Side-chain swaps in a nanobody modeled against an ankyrin repeat protein

The target was ankyrin repeat domain-containing protein 36B-like isoform X1 from Hydractinia symbiolongicarpus.

Target sequence, possibly a single domain: MKLLLEVPGISLNRRDEDGKTPLYKAVEIRSNNAVKMLLQKGANLLMKARDRRNAFEYALQELGDNSIQMIKYLYNDCGMKDLRKERGKMTFVHLACLARRNIPVTKTLDMLLARENINATEGMGRTALMLATQTNRPDIVQLLLHHHADVMHLDMRLTTAKGYAEPDSEIYKMLDNAMLKVSRKKARAREMEKEVSEQLKKQQQKYKTSTKTVKTATGVEVKVKDPFGKHQNRILPTTTFFK

Starting nanobody binder, numbered sequentially: QVQLQESGGGLVQAGGSLRLSCAASGSTYSLLIVGWYRQAPGKEREFVAGINYNDDTYYADSVKGRFTISRDNAKNTVYLQMNSLKPEDTAVYYCAVLVRGPLSRLRNPGDADLYWGQGTQVTVSS

Modelled complex:
Amino acid sequence: MKLLLEVPGISLNRRDEDGKTPLYKAVEIRSNNAVKMLLQKGANLLMKARDRRNAFEYALQELGDNSIQMIKYLYNDCGMKDLRKERGKMTFVHLACLARRNIPVTKTLDMLLARENINATEGMGRTALMLATQTNRPDIVQLLLHHHADVMHLDMRLTTAKGYAEPDSEIYKMLDNAMLKVSRKKARAREMEKEVSEQLKKQQQKYKTSTKTVKTATGVEVKVKDPFGKHQNRILPTTTFFK
Amino acid sequence: QVQLQESGGGLVQAGGSLRLSCAASGSTYSLLIVGWYRQAPGKEREFVAGINYNDDTYYADSVKGRFTISRDNAKNTVYLQMNSLKPEDTAVYYCAVLVRGPLSRLRNPGDADLYWGQGTQVTVSS
Repeated sequence: MKLLLEVPGISLNRRDEDGKTPLYKAVEIRSNNAVKMLLQKGANLLMKARDRRNAFEYALQELGDNSIQMIKYLYNDCGMKDLRKERGKMTFVHLACLARRNIPVTKTLDMLLARENINATEGMGRTALMLATQTNRPDIVQLLLHHHADVMHLDMRLTTAKGYAEPDSEIYKMLDNAMLKVSRKKARAREMEKEVSEQLKKQQQKYKTSTKTVKTATGVEVKVKDPFGKHQNRILPTTTFFK
Repeated sequence: QVQLQESGGGLVQAGGSLRLSCAASGSTYSLLIVGWYRQAPGKEREFVAGINYNDDTYYADSVKGRFTISRDNAKNTVYLQMNSLKPEDTAVYYCAVLVRGPLSRLRNPGDADLYWGQGTQVTVSS
């Protein structure tokens, strides 16, 4: 009887009427010991319940920072950080931004954003910043802005995250201010790039005019290229050309 | 990609009740902001009720107090409970997902702001 209970896989992944595995239930009750034991025995973390979530996705949205050590364990040590991302699907950053209103996720997001692309898009071209805005989570929006989320990113319908906010809301003002800072920084960078380009053109023009004038036997002045100028005369290798 | 399926329409006597359902296939989070709209014969489509992922709700004045919008995120489904139905509630009812903008956008959406369902007929006899 004892040997039959030690067979790997028996009852480890059996789903209840809600499609929940023992691992999902162990996460649900926040039992760190049960979670570790089930995973050490080979429980499948990728199986989804009827709610279309696996145990890790459940933890991101229903437990959040309240179970941060379990979330770190599942992510870092149990393979969730290494999952192949499916194009057009929500990332873990997206999913954490959709946590229920009373679930803190700022520590969870800090951990995820060390490896996950903050600007990844899901099937409608939406970033996590857009979803946090649409669900009215100022705490998440502030964290994403601290992590330099791209406030100028456009979804598939050419809308920024600000377009997801109620007009004149706290989030609207946060995003509007962040967008203004980006626009001002971009304008300064463009002016600096223009100034550098103009200085390079002026420097090249000086170099082009560094020719010397020599007199011929008849006194006629003829311009010849400076030997260390932009282009040399008799020897015309293609490499004498300034770039 | 979002596919929406309305159900629960039908014929009902005035003063009766119906419950409409809008289920999304695909991603669990396709239903972040959902609106119900209706179109009576010969009339323009009008806003009825809206809900976001956090259960904030928004109602047209004509249905406030009679209709209740709700959601079950685990089933990826939004419901419209319609009580005290009147003959003027007779219409094709559509669910729609707001793909951009805030909950208040549902009252005055742009052409490209919504993904529409197929619609379900509600008929209220006198």

All structures and effects on binding were computed rather than measured.

The first variant carried Ser104Gly in the binder's CDR3, where serine hydrogen-bonded to target Glu166 through both backbone and side chain. The swap was predicted to be strongly affinity-reducing and was dropped. No reliable pose emerged. Glycine lacks the hydroxyl and makes a loop more flexible, and either change could have weakened the hold on Glu166.

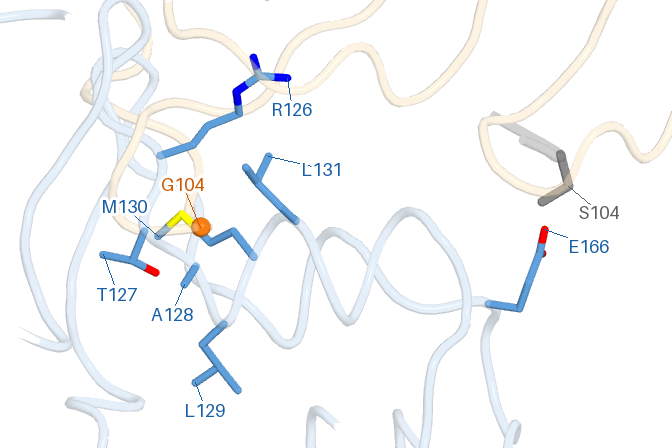
Ser104Gly near target Arg126 and Glu166, with the old side chain in gray, the new one in orange and target residues in blue. Each close-up shows one of several predicted models, with close polar atoms joined by dashes; the description keeps to bonds found in a majority of the models.

Tyr29Ile replaced a CDR1 tyrosine that hydrogen-bonded to target Gln61 and packed against target Gln61, Met90, Leu95 and Leu98. When it was modeled, the complex was stabilized, and this variant became the best design so far. Ile29 made no consistent contact, but binder Leu31 took over the packing against Met90, Leu95 and Leu98. Binder Gly26 lost its bond to target Arg52, and binder Leu32 left Leu98. The benefit probably came from CDR1 rearranging to present leucine to this hydrophobic patch.

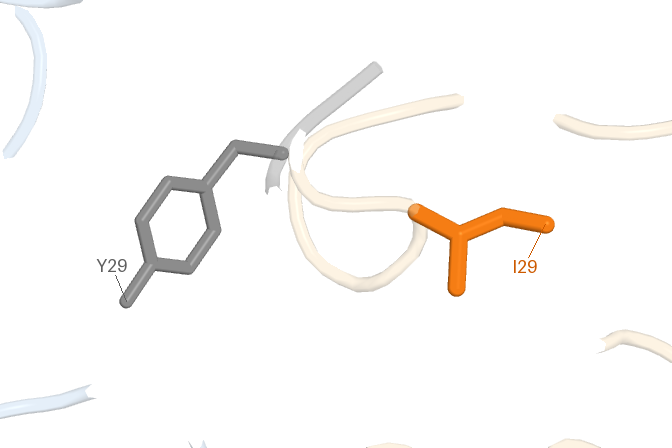
Tyr29Ile, with no target residue close enough to be drawn.

In CDR2, Asn54Asp altered a residue that hydrogen-bonded to the backbone of target Arg101. A large impairment of binding was predicted, and asparagine was kept. Asp54 formed a salt bridge with target Arg101, a backbone hydrogen bond to target Arg100, and packing against both. These favorable-looking contacts did not explain the result, although aspartate cannot donate a hydrogen bond as the amide can.

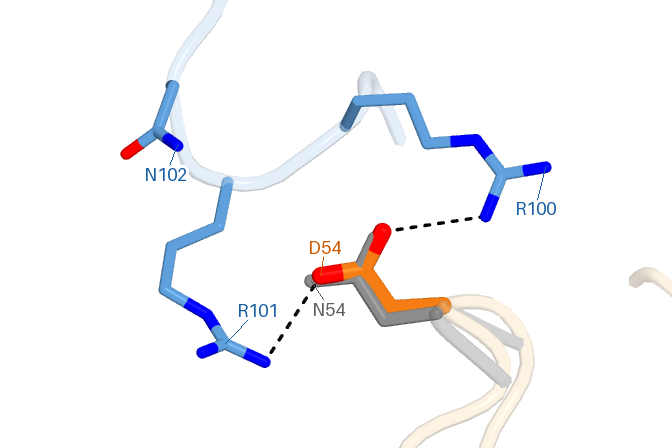
Asn54Asp with target Arg100, Arg101 and Asn102.

Tyr53Ser removed a CDR2 ring that lay against target Leu98 and Thr135, at a position whose backbone bonded to target Arg100. For predicted binding, the swap was inconsequential, and it was not retained. Serine kept the backbone bond but lost the packing, while binder Leu103 gained a backbone bond to target Glu166. The ring apparently contributed little, or the new bond offset its loss.

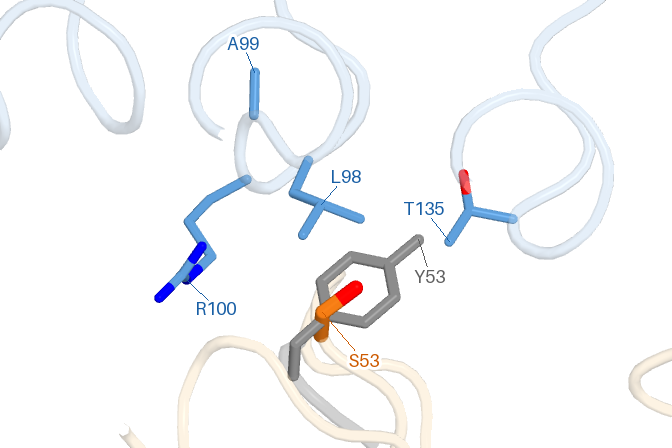
Tyr53Ser with target Leu98, Arg100 and Thr135.

Asn54Arg again replaced the binder amide that bonded to the target Arg101 backbone. It was computed to be strongly affinity-reducing and was discarded. Arg54 rested against target Arg100 and Arg101 without that bond. Binder Leu31 also lost target Leu98, and binder Ala112 lost its bond to target Arg157. Repulsion between arginines may have contributed, but both charges had fared badly here, suggesting a need for the neutral amide.

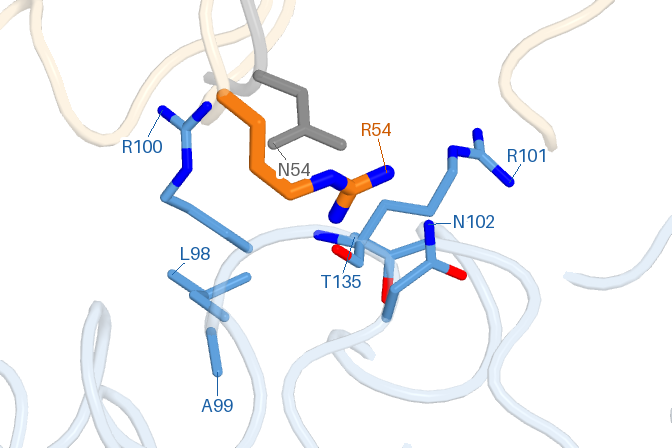
Asn54Arg with target Leu98, Arg100, Arg101 and Thr135.

The next variant combined Arg100Leu and Pro102Asn in CDR3. Binder Arg100 had hydrogen-bonded to target Thr159 and the Arg157 backbone, and packed against target Arg157 and Tyr164. Binder Pro102 had lain along target Tyr164, Ala165 and Glu166. With both swaps modeled, the complex was greatly destabilized, and neither was kept. The variant had no dependable pose. Losing arginine's hydrogen bonds or proline's rigidity could have been responsible, but the two effects could not be separated.

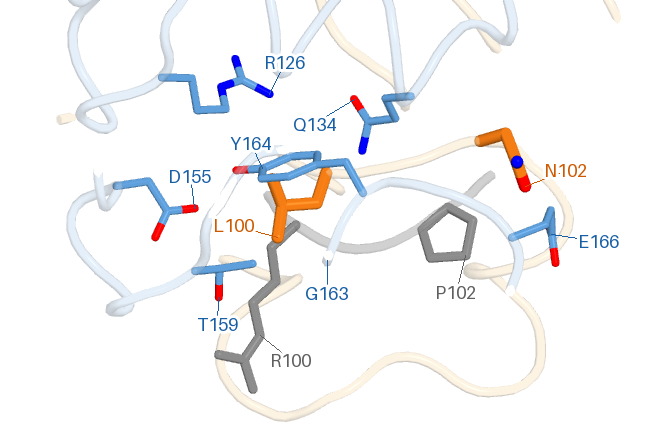
Arg100Leu and Pro102Asn near target Thr159, Tyr164 and Glu166.

Ala112Lys lengthened a CDR3 residue whose backbone bonded to target Arg157. No net effect on binding was predicted, so alanine stayed. Lys112 only grazed Arg157, and binder framework residue Asn73 gained contact with target Asp51. The position seemed peripheral enough to tolerate a long, charged side chain.

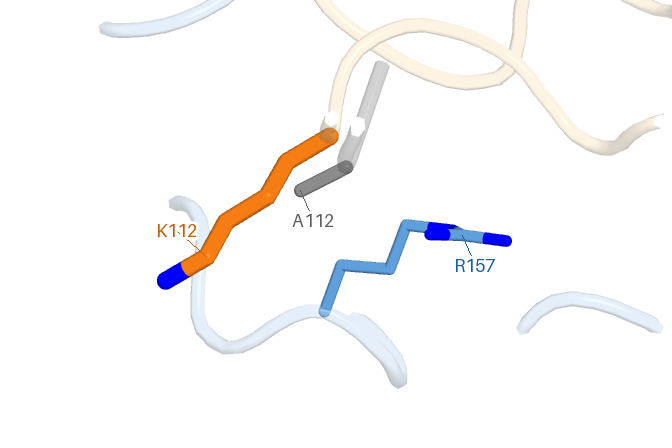
Ala112Lys with target Arg157.

Tyr53Leu returned to the binder tyrosine that packed against target Leu98 and Thr135 and bonded through its backbone to target Arg100. For modeled binding, it was beneficial, and the variant, carrying Ile29 and Leu53, became the best design so far. The pose shifted, placing Leu53 against target Leu98 and Gln134. Binder Leu31 gained a backbone bond to target Arg126, binder Leu32 reached target Met124, and binder Asn52 bonded to the Gln134 backbone. In exchange, Leu31 left target Leu95 and Leu98, and binder Ile33 left Gln134. A medium-sized aliphatic residue may have preserved packing that serine could not, while allowing a fit that tyrosine obstructed.

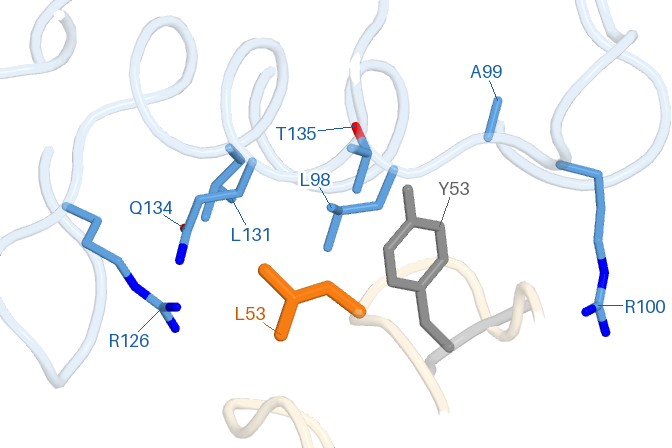
Tyr53Leu with target Leu98, Gln134 and Thr135.

Asn54Ala shortened the neighboring binder residue, which in the shifted pose packed against target Leu98 and Thr135. The prediction marked it as strongly affinity-reducing, and it was set aside. Alanine touched only Thr135, and binder Asn52 lost its bond to target Gln134. With acidic, basic and small replacements all disfavored, asparagine's particular size and polarity appeared to support the placement of CDR2.

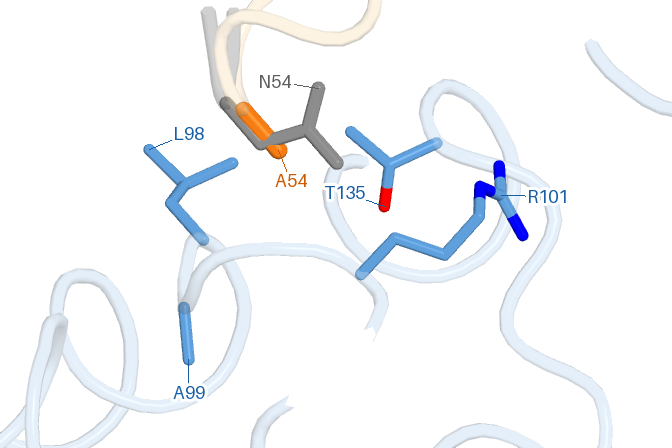
Asn54Ala with target Leu98, Arg101 and Thr135.

Ser104Tyr put an aromatic residue in place of the CDR3 serine, which still bonded to target Glu166 through backbone and side chain. In the model, the complex was severely destabilized, and serine was retained. No pose could be assigned with confidence. Tyrosine holds its hydroxyl much farther from the backbone, so this result and the glycine result together suggested that Glu166 needed a hydroxyl at short reach.

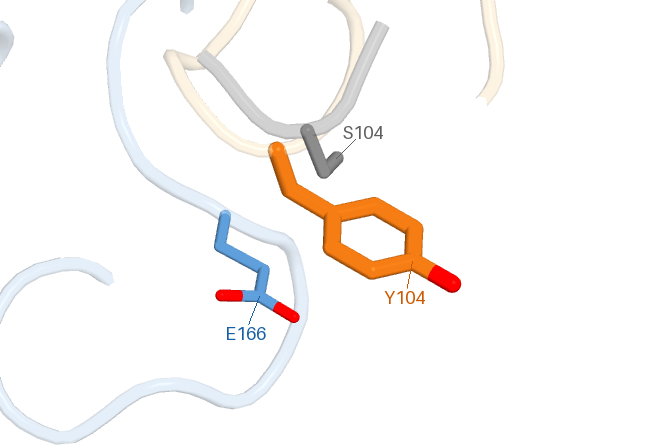
Ser104Tyr with target Glu166.

The binder was next changed by Leu103Asp, at a CDR3 position whose backbone bonded to target Glu166. What followed for predicted binding was a large impairment, and the swap was dropped. The pose was again too uncertain to yield contacts. A carboxylate so near Glu166 may have been repelled, or the loop may have needed leucine to hold its shape.

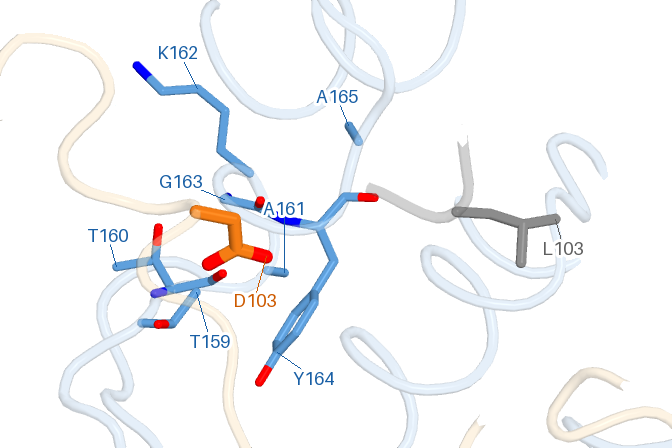
Leu103Asp near target Gly163, Tyr164 and Ala165.

Leu31Phe in CDR1 and Val99Leu in CDR3 were introduced together. Binder Leu31 had packed against target Met90 and bonded through its backbone to target Arg126, while binder Val99 had both packing and a backbone bond with target Arg157. The pair was predicted to benefit binding, and both swaps entered the best design so far. Phe31 kept the contacts of leucine, Leu99 kept only the packing, and binder Pro102 gained contact with target Ala165. Larger hydrophobic side chains may have filled the interface better, but neither swap could be credited alone.

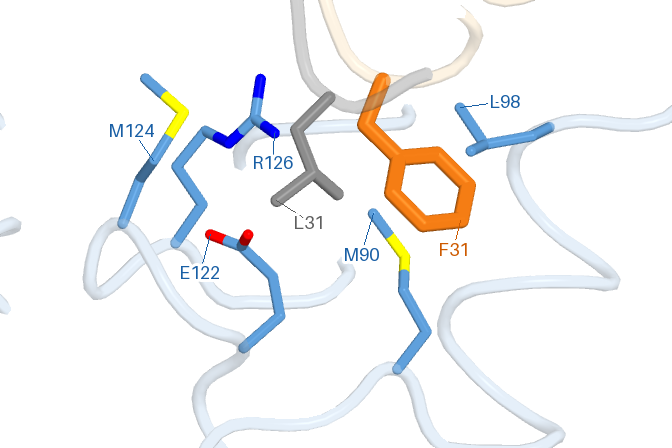
Leu31Phe with target Met90, Met124 and Arg126.

Phe31Tyr added a hydroxyl to the binder ring that lay against target Met90, at the position whose backbone bonded to target Arg126. It was predicted to be affinity-reducing, and phenylalanine stayed. Tyr31 made the same contacts, which left the loss unexplained. Placing a polar group near a hydrophobic surface without a bonding partner was one possible cost.

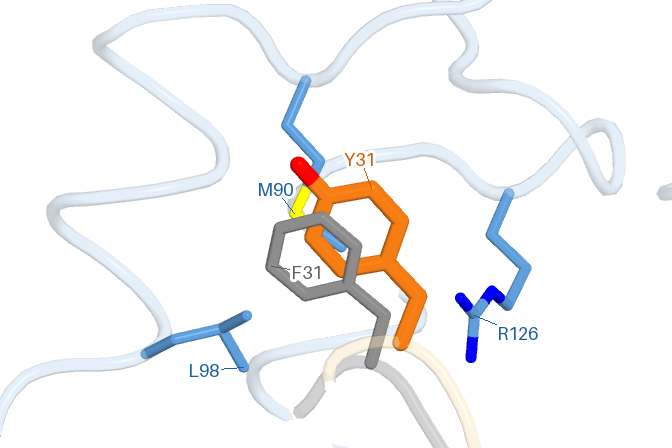
Phe31Tyr with target Met90, Leu98 and Arg126.

Gly101Ala added a methyl group to a CDR3 residue that only brushed target Gly163 and Tyr164. When it was modeled, the complex was strongly destabilized, and glycine was kept. Ala101 made only faint contact with those residues and target Gln134. Binder Arg100 gained a salt bridge to target Asp155 and packing on target Arg157, and binder Ile33 regained Gln134. However, binder Asn52 and Leu53 lost Gln134, and binder Leu99 lost Arg157. Glycine probably permitted a backbone conformation or close approach that alanine disturbed.

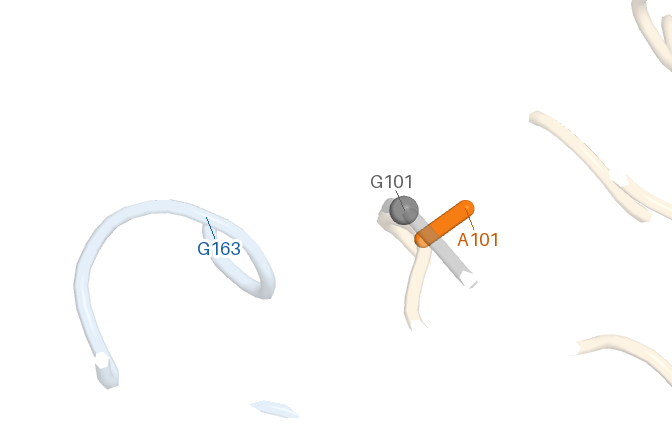
Gly101Ala with target Gly163.

The best design overall carried Tyr29Ile, Leu31Phe, Tyr53Leu and Val99Leu. It was predicted to bind far better than the starting nanobody, with a confidently modeled interface.

Final sequence: QVQLQESGGGLVQAGGSLRLSCAASGSTISFLIVGWYRQAPGKEREFVAGINLNDDTYYADSVKGRFTISRDNAKNTVYLQMNSLKPEDTAVYYCAVLLRGPLSRLRNPGDADLYWGQGTQVTVSS

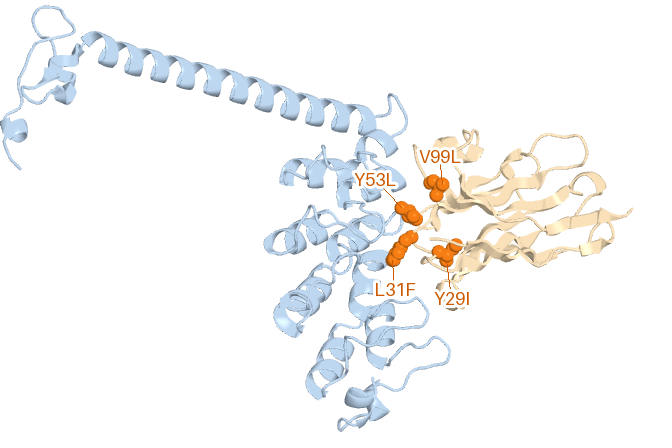
The final complex, with the target in pale blue, the binder in pale orange and side chains that differ from the start as orange spheres.

For this target, the predictions favored nonpolar side chains at binder position 31 against target Met90, position 53 against target Leu98, Gln134 and Thr135, and position 99 against target Arg157. Phenylalanine, leucine and leucine filled these roles, although the swaps at 31 and 99 were favored only as a pair. Isoleucine at binder position 29 appeared to help indirectly. The predictions also favored keeping the neutral amide of binder Asn54 beside target Thr135, and the CDR3 stretch from Gly101 to Ser104, whose backbone and short hydroxyl held target Glu166. Binder Asp55 and Asp56 formed salt bridges with target Arg100 and Arg101, respectively, but were never varied.

The changes to avoid, by these predictions, were tyrosine at binder position 31, a charged residue or alanine at 54, even a methyl group at 101, an acid at 103, glycine or tyrosine at 104, and the combination of Arg100Leu and Pro102Asn.